The starting design is a nanobody modelled against a transcriptional repressor from Actinomycetota. It meets the target with its three binding loops, CDR1, CDR2 and CDR3, and with one face of its framework.

The target, possibly a single domain of the repressor: MTTGSRGPEKRRNSSRRNLILEHLQGVDRFLSSQEIHKQMKSRGESLGLATVYRQLEILVDEGHLDSIVSPQGEKLFRHCGVDESHHHHIICRKCGMTRQIEISEVEEMAELAAKRYKFTEVTHNLEIFGLCEKCS

The starting nanobody: QVQLQESGGGLVQPGGSLRLSCAASGSIDSFASIGWYRQDPGKGRELVALIYIDGATQYAGSVKGRFTISRDNAKNTVYLEMSSLKPEDTAVYYCNAVRNVYKPTETGFWGQGTQVTVSS

Computed backbone of the complex, before any changes:
Amino acid sequence: MTTGSRGPEKRRNSSRRNLILEHLQGVDRFLSSQEIHKQMKSRGESLGLATVYRQLEILVDEGHLDSIVSPQGEKLFRHCGVDESHHHHIICRKCGMTRQIEISEVEEMAELAAKRYKFTEVTHNLEIFGLCEKCS
Amino acid sequence: QVQLQESGGGLVQPGGSLRLSCAASGSIDSFASIGWYRQDPGKGRELVALIYIDGATQYAGSVKGRFTISRDNAKNTVYLEMSSLKPEDTAVYYCNAVRNVYKPTETGFWGQGTQVTVSS
Repeated sequence: MTTGSRGPEKRRNSSRRNLILEHLQGVDRFLSSQEIHKQMKSRGESLGLATVYRQLEILVDEGHLDSIVSPQGEKLFRHCGVDESHHHHIICRKCGMTRQIEISEVEEMAELAAKRYKFTEVTHNLEIFGLCEKCS
Repeated sequence: QVQLQESGGGLVQPGGSLRLSCAASGSIDSFASIGWYRQDPGKGRELVALIYIDGATQYAGSVKGRFTISRDNAKNTVYLEMSSLKPEDTAVYYCNAVRNVYKPTETGFWGQGTQVTVSS
């Protein structure tokens, strides 16, 4: 793992990743890589869109971000709170306002279907998109 | 087309205060987000502060605690209250309003910018 001594490139990558994570921790909604890139442009260092997207994927793989696909097919990202075992959300498709929804019955249905049809290692996605009160 | 007009920039000494205004030609209730970006010559625009239609706000780390974004729907205006200004805050400040945050280029509008200069 980390040896306690870092080269310049490894430190720079950690700084980029931390800047993106810190930015998204301040925003409680799903955002596209394009919007994140627009919000993240910094005076001292210009991150390209491809770099932002790569860092977002790394953060998703590390479990720090949730990633979903919008109805238009675009990946959206949001900071993942402390061990939220249910990753289901209702999302405003205009402003990105996001609320976590708790539907334990969906988890039970997925497990029952896996057993009934003899599948293993099943996953499922449920996100609801609509317009919040302010965007209606 | 909606037009955004920034005002309130100027020359101020370190530690001073300014209030920037972004007046929209139409209702600001139709925008999903409105915010302020700033730009040094030859560089990209940096987010300063953002306010969403639901009232949530977001600030760049470098201005958090010193700047406050707010909106006045009756005047169709968004404000940036800037205090404890530093030379590093010198930039052209642009207002940006977006009707759909997932389509920021297609539904976004920019003002012409207002210069803020912090110098002794």

Residues are numbered sequentially along each chain, not by an antibody scheme. CDR3 lies against the target's Phe30, Leu31 and the stretch from Arg93 to Gly96, while CDR2 reaches its Arg29, Cys95 and Lys134. The framework covers the target's helical Lys38 and Gln39 and the loop bearing Arg43. Every structure here is computed, and every change in binding is a prediction rather than a measurement.

What happens when P104F puts an aromatic ring in CDR3, where the binder's Pro104 rests against the target's Gln34? The mutation is predicted to impair binding severely, and the mutant cannot be placed reliably on the target. Phenylalanine may be too bulky beside this helix, or the loop may depend on proline's rigidity. The starting sequence remains the working design, the one each mutant is made from and compared with.

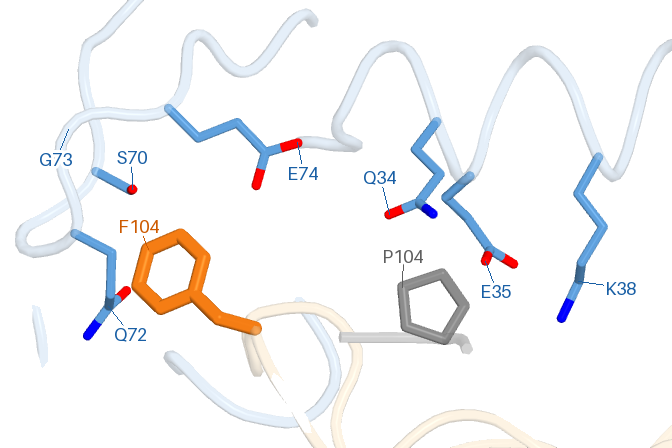
P104F is laid onto the working design's pose near the target's Gln34, Glu35 and Lys38, with the old side chain gray, the new one orange and target residues blue. In every panel, a dashed line is a polar contact in that particular model; the text counts only contacts that most of the models share.

The binder's Asn100, also in CDR3, only grazes the target's Arg93 and Lys94, so what does removing its side chain with N100G do? Predicted affinity is far lower, and asparagine stays. No dependable binding arrangement emerges. Such light contacts hardly explain the loss, but glycine's flexibility may unsettle the loop.

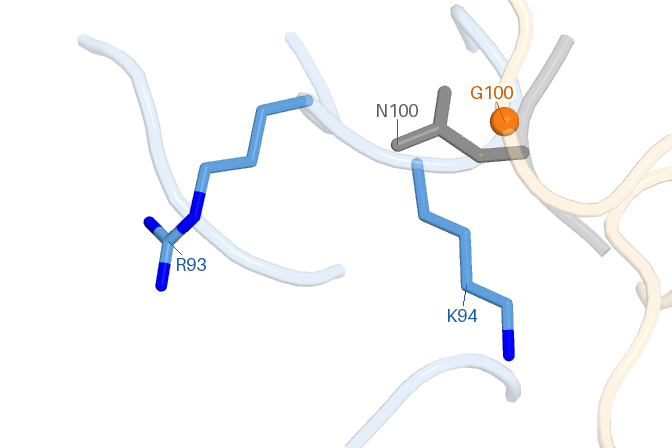
N100G is shown beside the target's Arg93 and Lys94.

In CDR2, where Ile53 leans on the target's Cys95 and Lys134, how does the small, polar serine of I53S fare? This mutant scores below the working design and is set aside. Ser53 merely brushes the target's Cys95, Lys134 and Cys135, and the binder's Glu46 loses contact with the target's Ser42. Serine probably offers too little nonpolar surface to cover the cysteine and the hydrocarbon stem of the lysine.

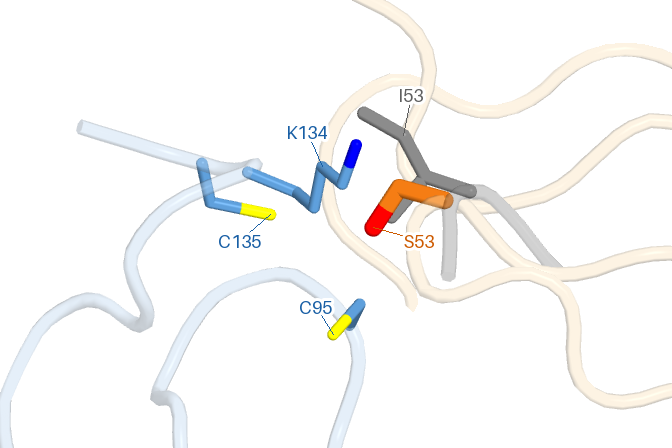
I53S appears with the target's Cys95, Lys134 and Cys135.

Next door, the binder's Asp54 forms a salt bridge with the target's Arg29; what follows from D54G? Binding is predicted to be greatly impaired, so aspartate is retained. The mutant has no trustworthy modelled position. Glycine cannot pair with arginine, and the missing negative charge is a likely cause, perhaps along with a looser loop.

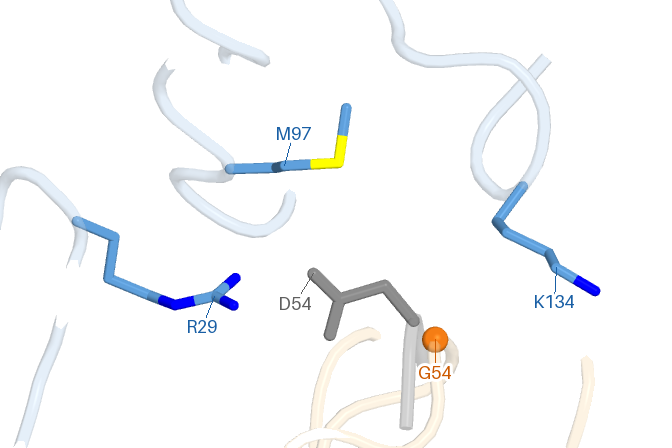
D54G is overlaid on the working design's pose, near the target's Arg29, Met97 and Lys134.

Tyr102 in CDR3 hydrogen-bonds to the backbone of the target's Phe30 and lies against that residue, Leu31, Leu76, Arg93 and Gly96. What comes of deleting its hydroxyl with Y102F? The mutation is predicted to improve binding, and this mutant becomes the working design. Phe102 gives up the target's Phe30 and Leu31, keeps Leu76, Arg93 and Gly96, and gains Ser70, Phe129 and a backbone hydrogen bond with Ser32. The binder's Val101 also gains a backbone hydrogen bond with Ser32 and contact with Leu31, while its Ala32 reaches the target's Lys94. Without a hydroxyl to accommodate, the ring seems to settle more favorably into a partly nonpolar pocket.

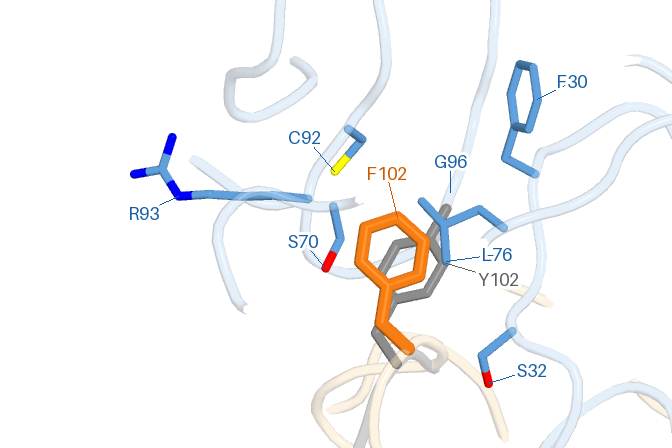
Y102F is shown among the target's Phe30, Ser32, Ser70, Leu76, Arg93 and Gly96.

At the base of CDR3, Asn96 hydrogen-bonds to the target's Lys38; how does N96L, similar in size but nonpolar, compare? It scores far below the working design and is dropped. Leu96 still touches the lysine, but the hydrogen bond is gone. The likely cost is a charged amino group left beside a side chain that cannot accept a bond from it.

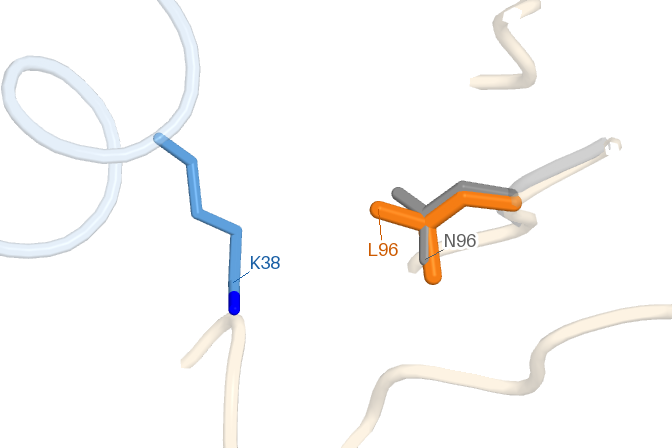
N96L is drawn next to the target's Lys38.

The binder's Phe102 now sits among the target's Ser70, Leu76, Gly96, Phe129 and positively charged Arg93, so what does the acidic side chain of F102D bring? Predicted affinity is much lower, and phenylalanine stays. The modelled complex is too uncertain to read contacts from. Aspartate presumably leaves the ring's space unfilled, and a nearby arginine may not repay the cost of taking its charge out of water.

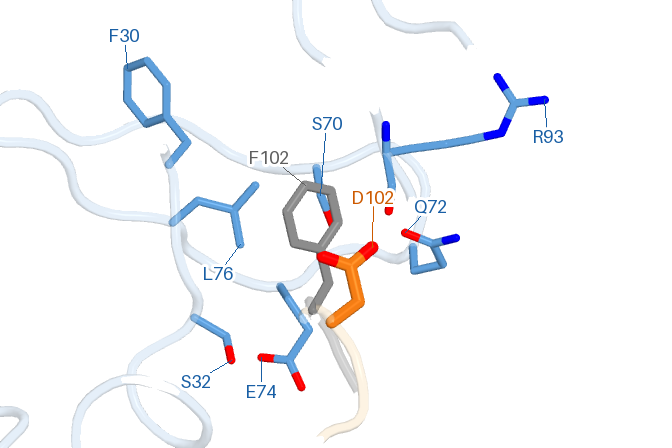
F102D appears with the target's Phe30, Ser32, Ser70, Glu74, Leu76 and Arg93.

The binder's Val101 touches the target's Leu31 and Cys95 and makes backbone hydrogen bonds with its Ser32 and Lys94. What if V101G leaves only the backbone? The mutation is predicted to impair binding sharply and is not kept. The mutant finds no convincing placement. Although glycine could make the same backbone bonds, valine probably helps hold them in register while adding nonpolar contact.

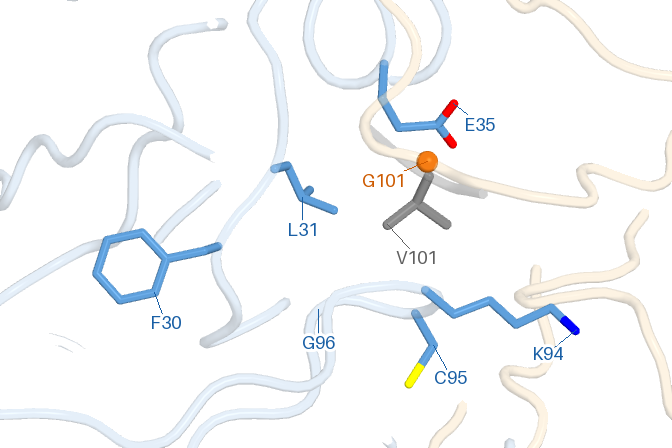
V101G is shown near the target's Phe30, Leu31, Lys94 and Cys95.

Back at the salt bridge between the binder's Asp54 and the target's Arg29, what is the effect of reversing the charge with D54R? The mutant scores far below the working design, which stands unchanged. How it would sit is unresolved, but an arginine here would plausibly be repelled by the target's Arg29 and nearby Lys134. Together with D54G, this suggests that the position needs a negative charge.

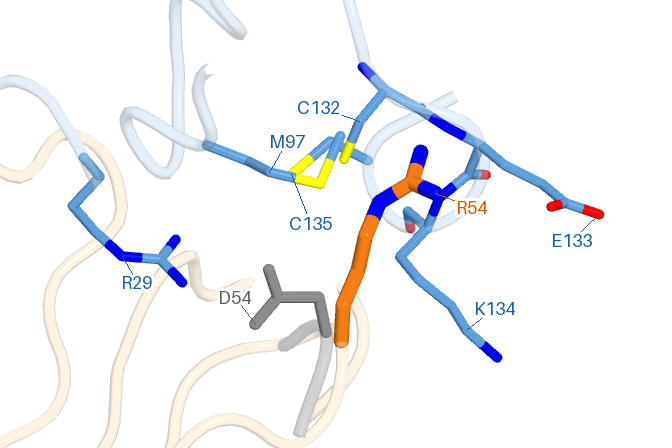
D54R is superimposed on the working design's pose beside the target's Arg29, Met97, Glu133 and Lys134.

What about I53V, which takes one carbon from the binder side chain lying against the target's Cys95 and Lys134? Predicted affinity is about the same, and the working design keeps isoleucine. Val53 preserves both contacts. Set beside the serine mutant, this suggests that a branched, nonpolar side chain matters more here than its exact length.

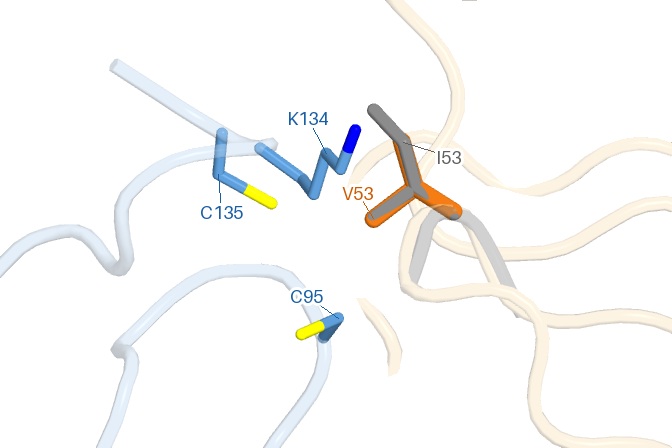
I53V is drawn with the target's Cys95, Lys134 and Cys135.

How does the design respond when D54E lengthens the binder's acidic partner for the target's Arg29? It scores roughly level with the working design, so aspartate remains. Glu54 keeps the salt bridge and adds contact with the target's Met97, with no evident benefit. Charge appears to be the essential feature, since either acid serves where glycine and arginine do not.

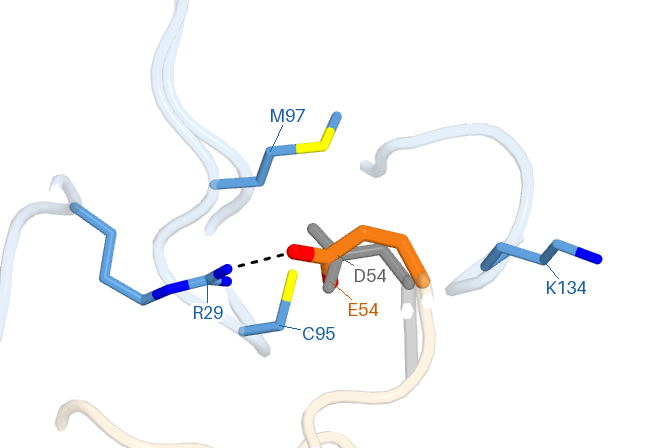
D54E appears beside the target's Arg29, Cys95, Met97 and Lys134.

Thr105 in CDR3 makes only glancing contact with the target's Gln34; what does the more hydrophobic T105I do? It is predicted to impair binding and is left behind. Ile105 touches Gln34 just as lightly, while in CDR2, Gln58 loses its contact with the target's Val27 and its hydrogen bond to Gln39. The local contacts do not explain the result, though the distant losses may reflect a small shift of the whole nanobody.

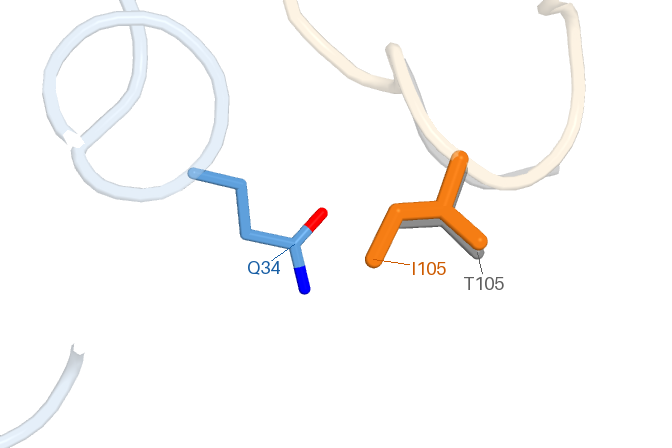
T105I is shown next to the target's Gln34.

Lys103 in CDR3 lies along the target's Glu74 and forms a salt bridge with it. What happens when K103R exchanges one positive side chain for another? Predicted affinity is higher, and K103R joins Y102F in the working design. Arg103 keeps both the contact and the salt bridge. Nearby, the binder's Asn100 gains a hydrogen bond to the backbone of the target's Arg93, and the binder's Phe102 now touches Glu74 too. Arginine's broad, flat charged group may engage the glutamate in a way that seats the surrounding loop better.

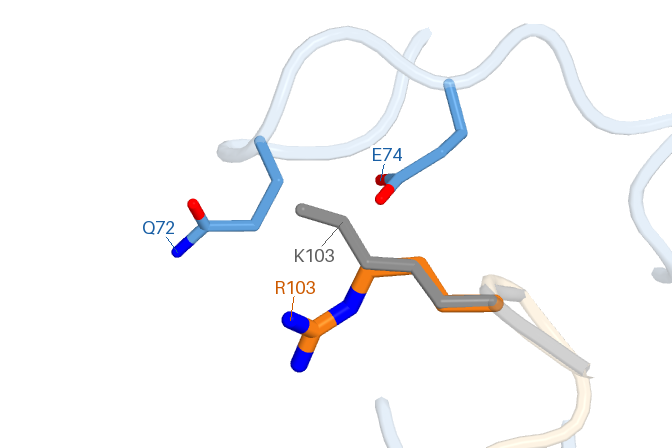
K103R is drawn with the target's Gln72 and Glu74.

With the binder's Phe102 now enclosed by the target's Ser70, Glu74, Leu76, Arg93, Gly96 and Phe129, how does the flexible, nonpolar methionine of F102M do? It scores far below the working design and is discarded. Met102 retains only Leu76 and Arg93 and loses the backbone hydrogen bond with the target's Ser32, although the binder's Val101 picks up the target's Glu35. Hydrophobicity alone seems insufficient, as a slim chain cannot cover the surface that a flat ring does.

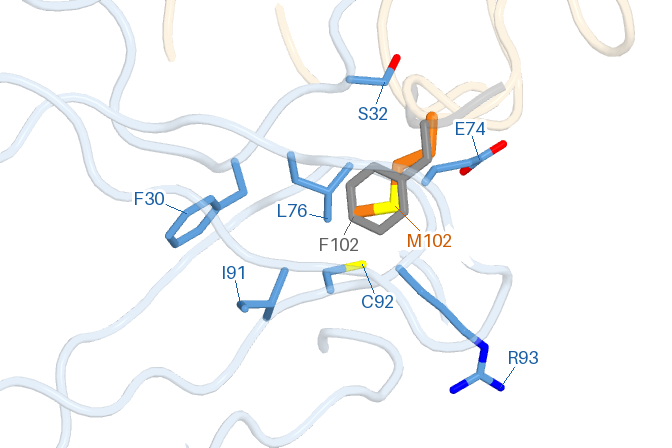
F102M appears among the target's Phe30, Ser32, Glu74, Leu76 and Arg93.

What if F102W puts a larger ring system into the same pocket, where phenylalanine meets the target's Leu76, Arg93 and Phe129? Predicted binding is essentially unchanged, and phenylalanine is retained. Trp102 additionally reaches the target's Leu31, Ile91 and Cys92 and hydrogen-bonds to the backbone of Phe30, while the binder's Pro104 gains the target's Lys38. However, the ring no longer touches Glu74, and the binder's Val101 loses its bond with the target's Ser32. Gains and losses may cancel, so a wider footprint need not raise predicted affinity.

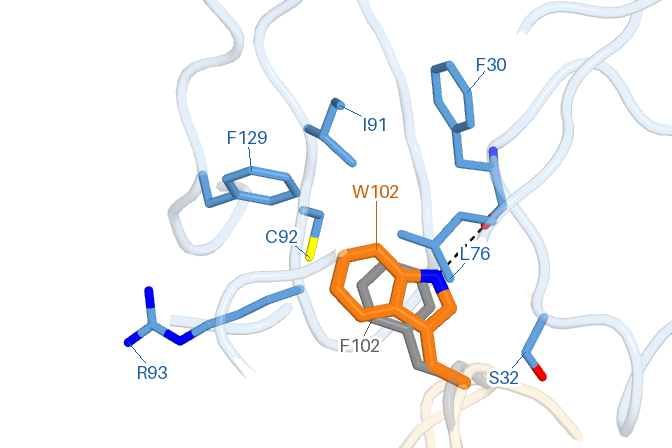
F102W is shown with the target's Phe30, Ser32, Leu76, Ile91, Cys92, Arg93 and Phe129.

Besides its nonpolar contacts, the binder's Phe102 has polar neighbors in the target's Ser32, Ser70 and Glu74, so how does the amide of F102N compare? The mutation is predicted to impair binding heavily and is not adopted. Asn102 hydrogen-bonds to the target's Phe30 and Ser32 and touches Leu31 and Leu76, but leaves Ser70, Glu74, Arg93, Gly96 and Phe129. Although the binder's Pro104 gains the target's Lys38, its Val101 loses the bond with Ser32 and its Arg103 loses both contact and salt bridge with Glu74. New hydrogen bonds apparently cannot replace a ring that fills the pocket and positions its neighbors.

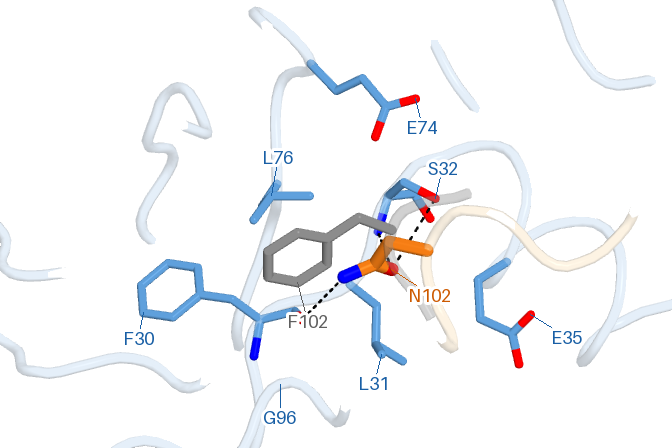
F102N is drawn near the target's Phe30, Leu31, Ser32, Glu74 and Leu76.

The best design overall carries Y102F and K103R. It scores far above the starting nanobody, and its interface is predicted with moderate confidence.

Its sequence: QVQLQESGGGLVQPGGSLRLSCAASGSIDSFASIGWYRQDPGKGRELVALIYIDGATQYAGSVKGRFTISRDNAKNTVYLEMSSLKPEDTAVYYCNAVRNVFRPTETGFWGQGTQVTVSS

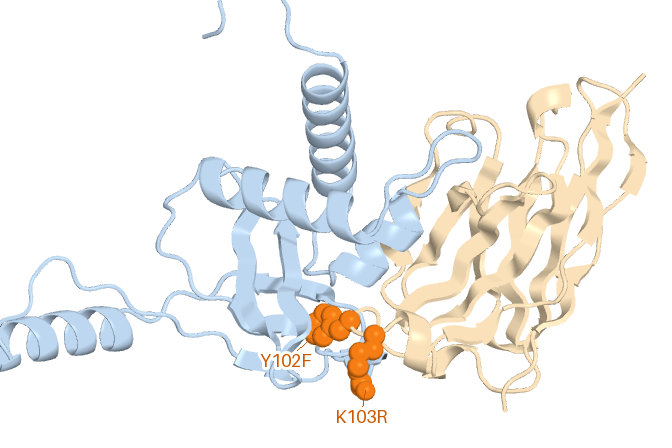
The whole final complex is shown with the target pale blue, the binder pale orange and the side chains changed by Y102F and K103R as orange spheres.

Against this target, the predictions favor a binder anchored by CDR3, with an aromatic ring at position 102 in the pocket around the target's Leu76, Arg93 and Phe129. Phenylalanine is preferred to tyrosine, and tryptophan does about as well as phenylalanine. Around the ring, they favor arginine at 103 to pair with the target's Glu74, valine at 101 against its Leu31 and Cys95, and asparagine at 96 to hydrogen-bond with its Lys38. In CDR2, they favor isoleucine or valine at 53 against the target's Cys95 and Lys134, and either acid at 54 facing its Arg29. The framework contacts around the target's Arg43 persist in the model, but their importance is untested.

The changes to avoid, by these predictions, are methionine or a small polar or acidic residue at binder position 102, glycine at 54, 100 or 101, a positive charge at 54, and serine at 53. They also disfavor adding hydrophobic side chains along the target's helix from Gln34 to Lys38, where the binder's Asn96, Pro104 and Thr105 score above leucine, phenylalanine and isoleucine, respectively.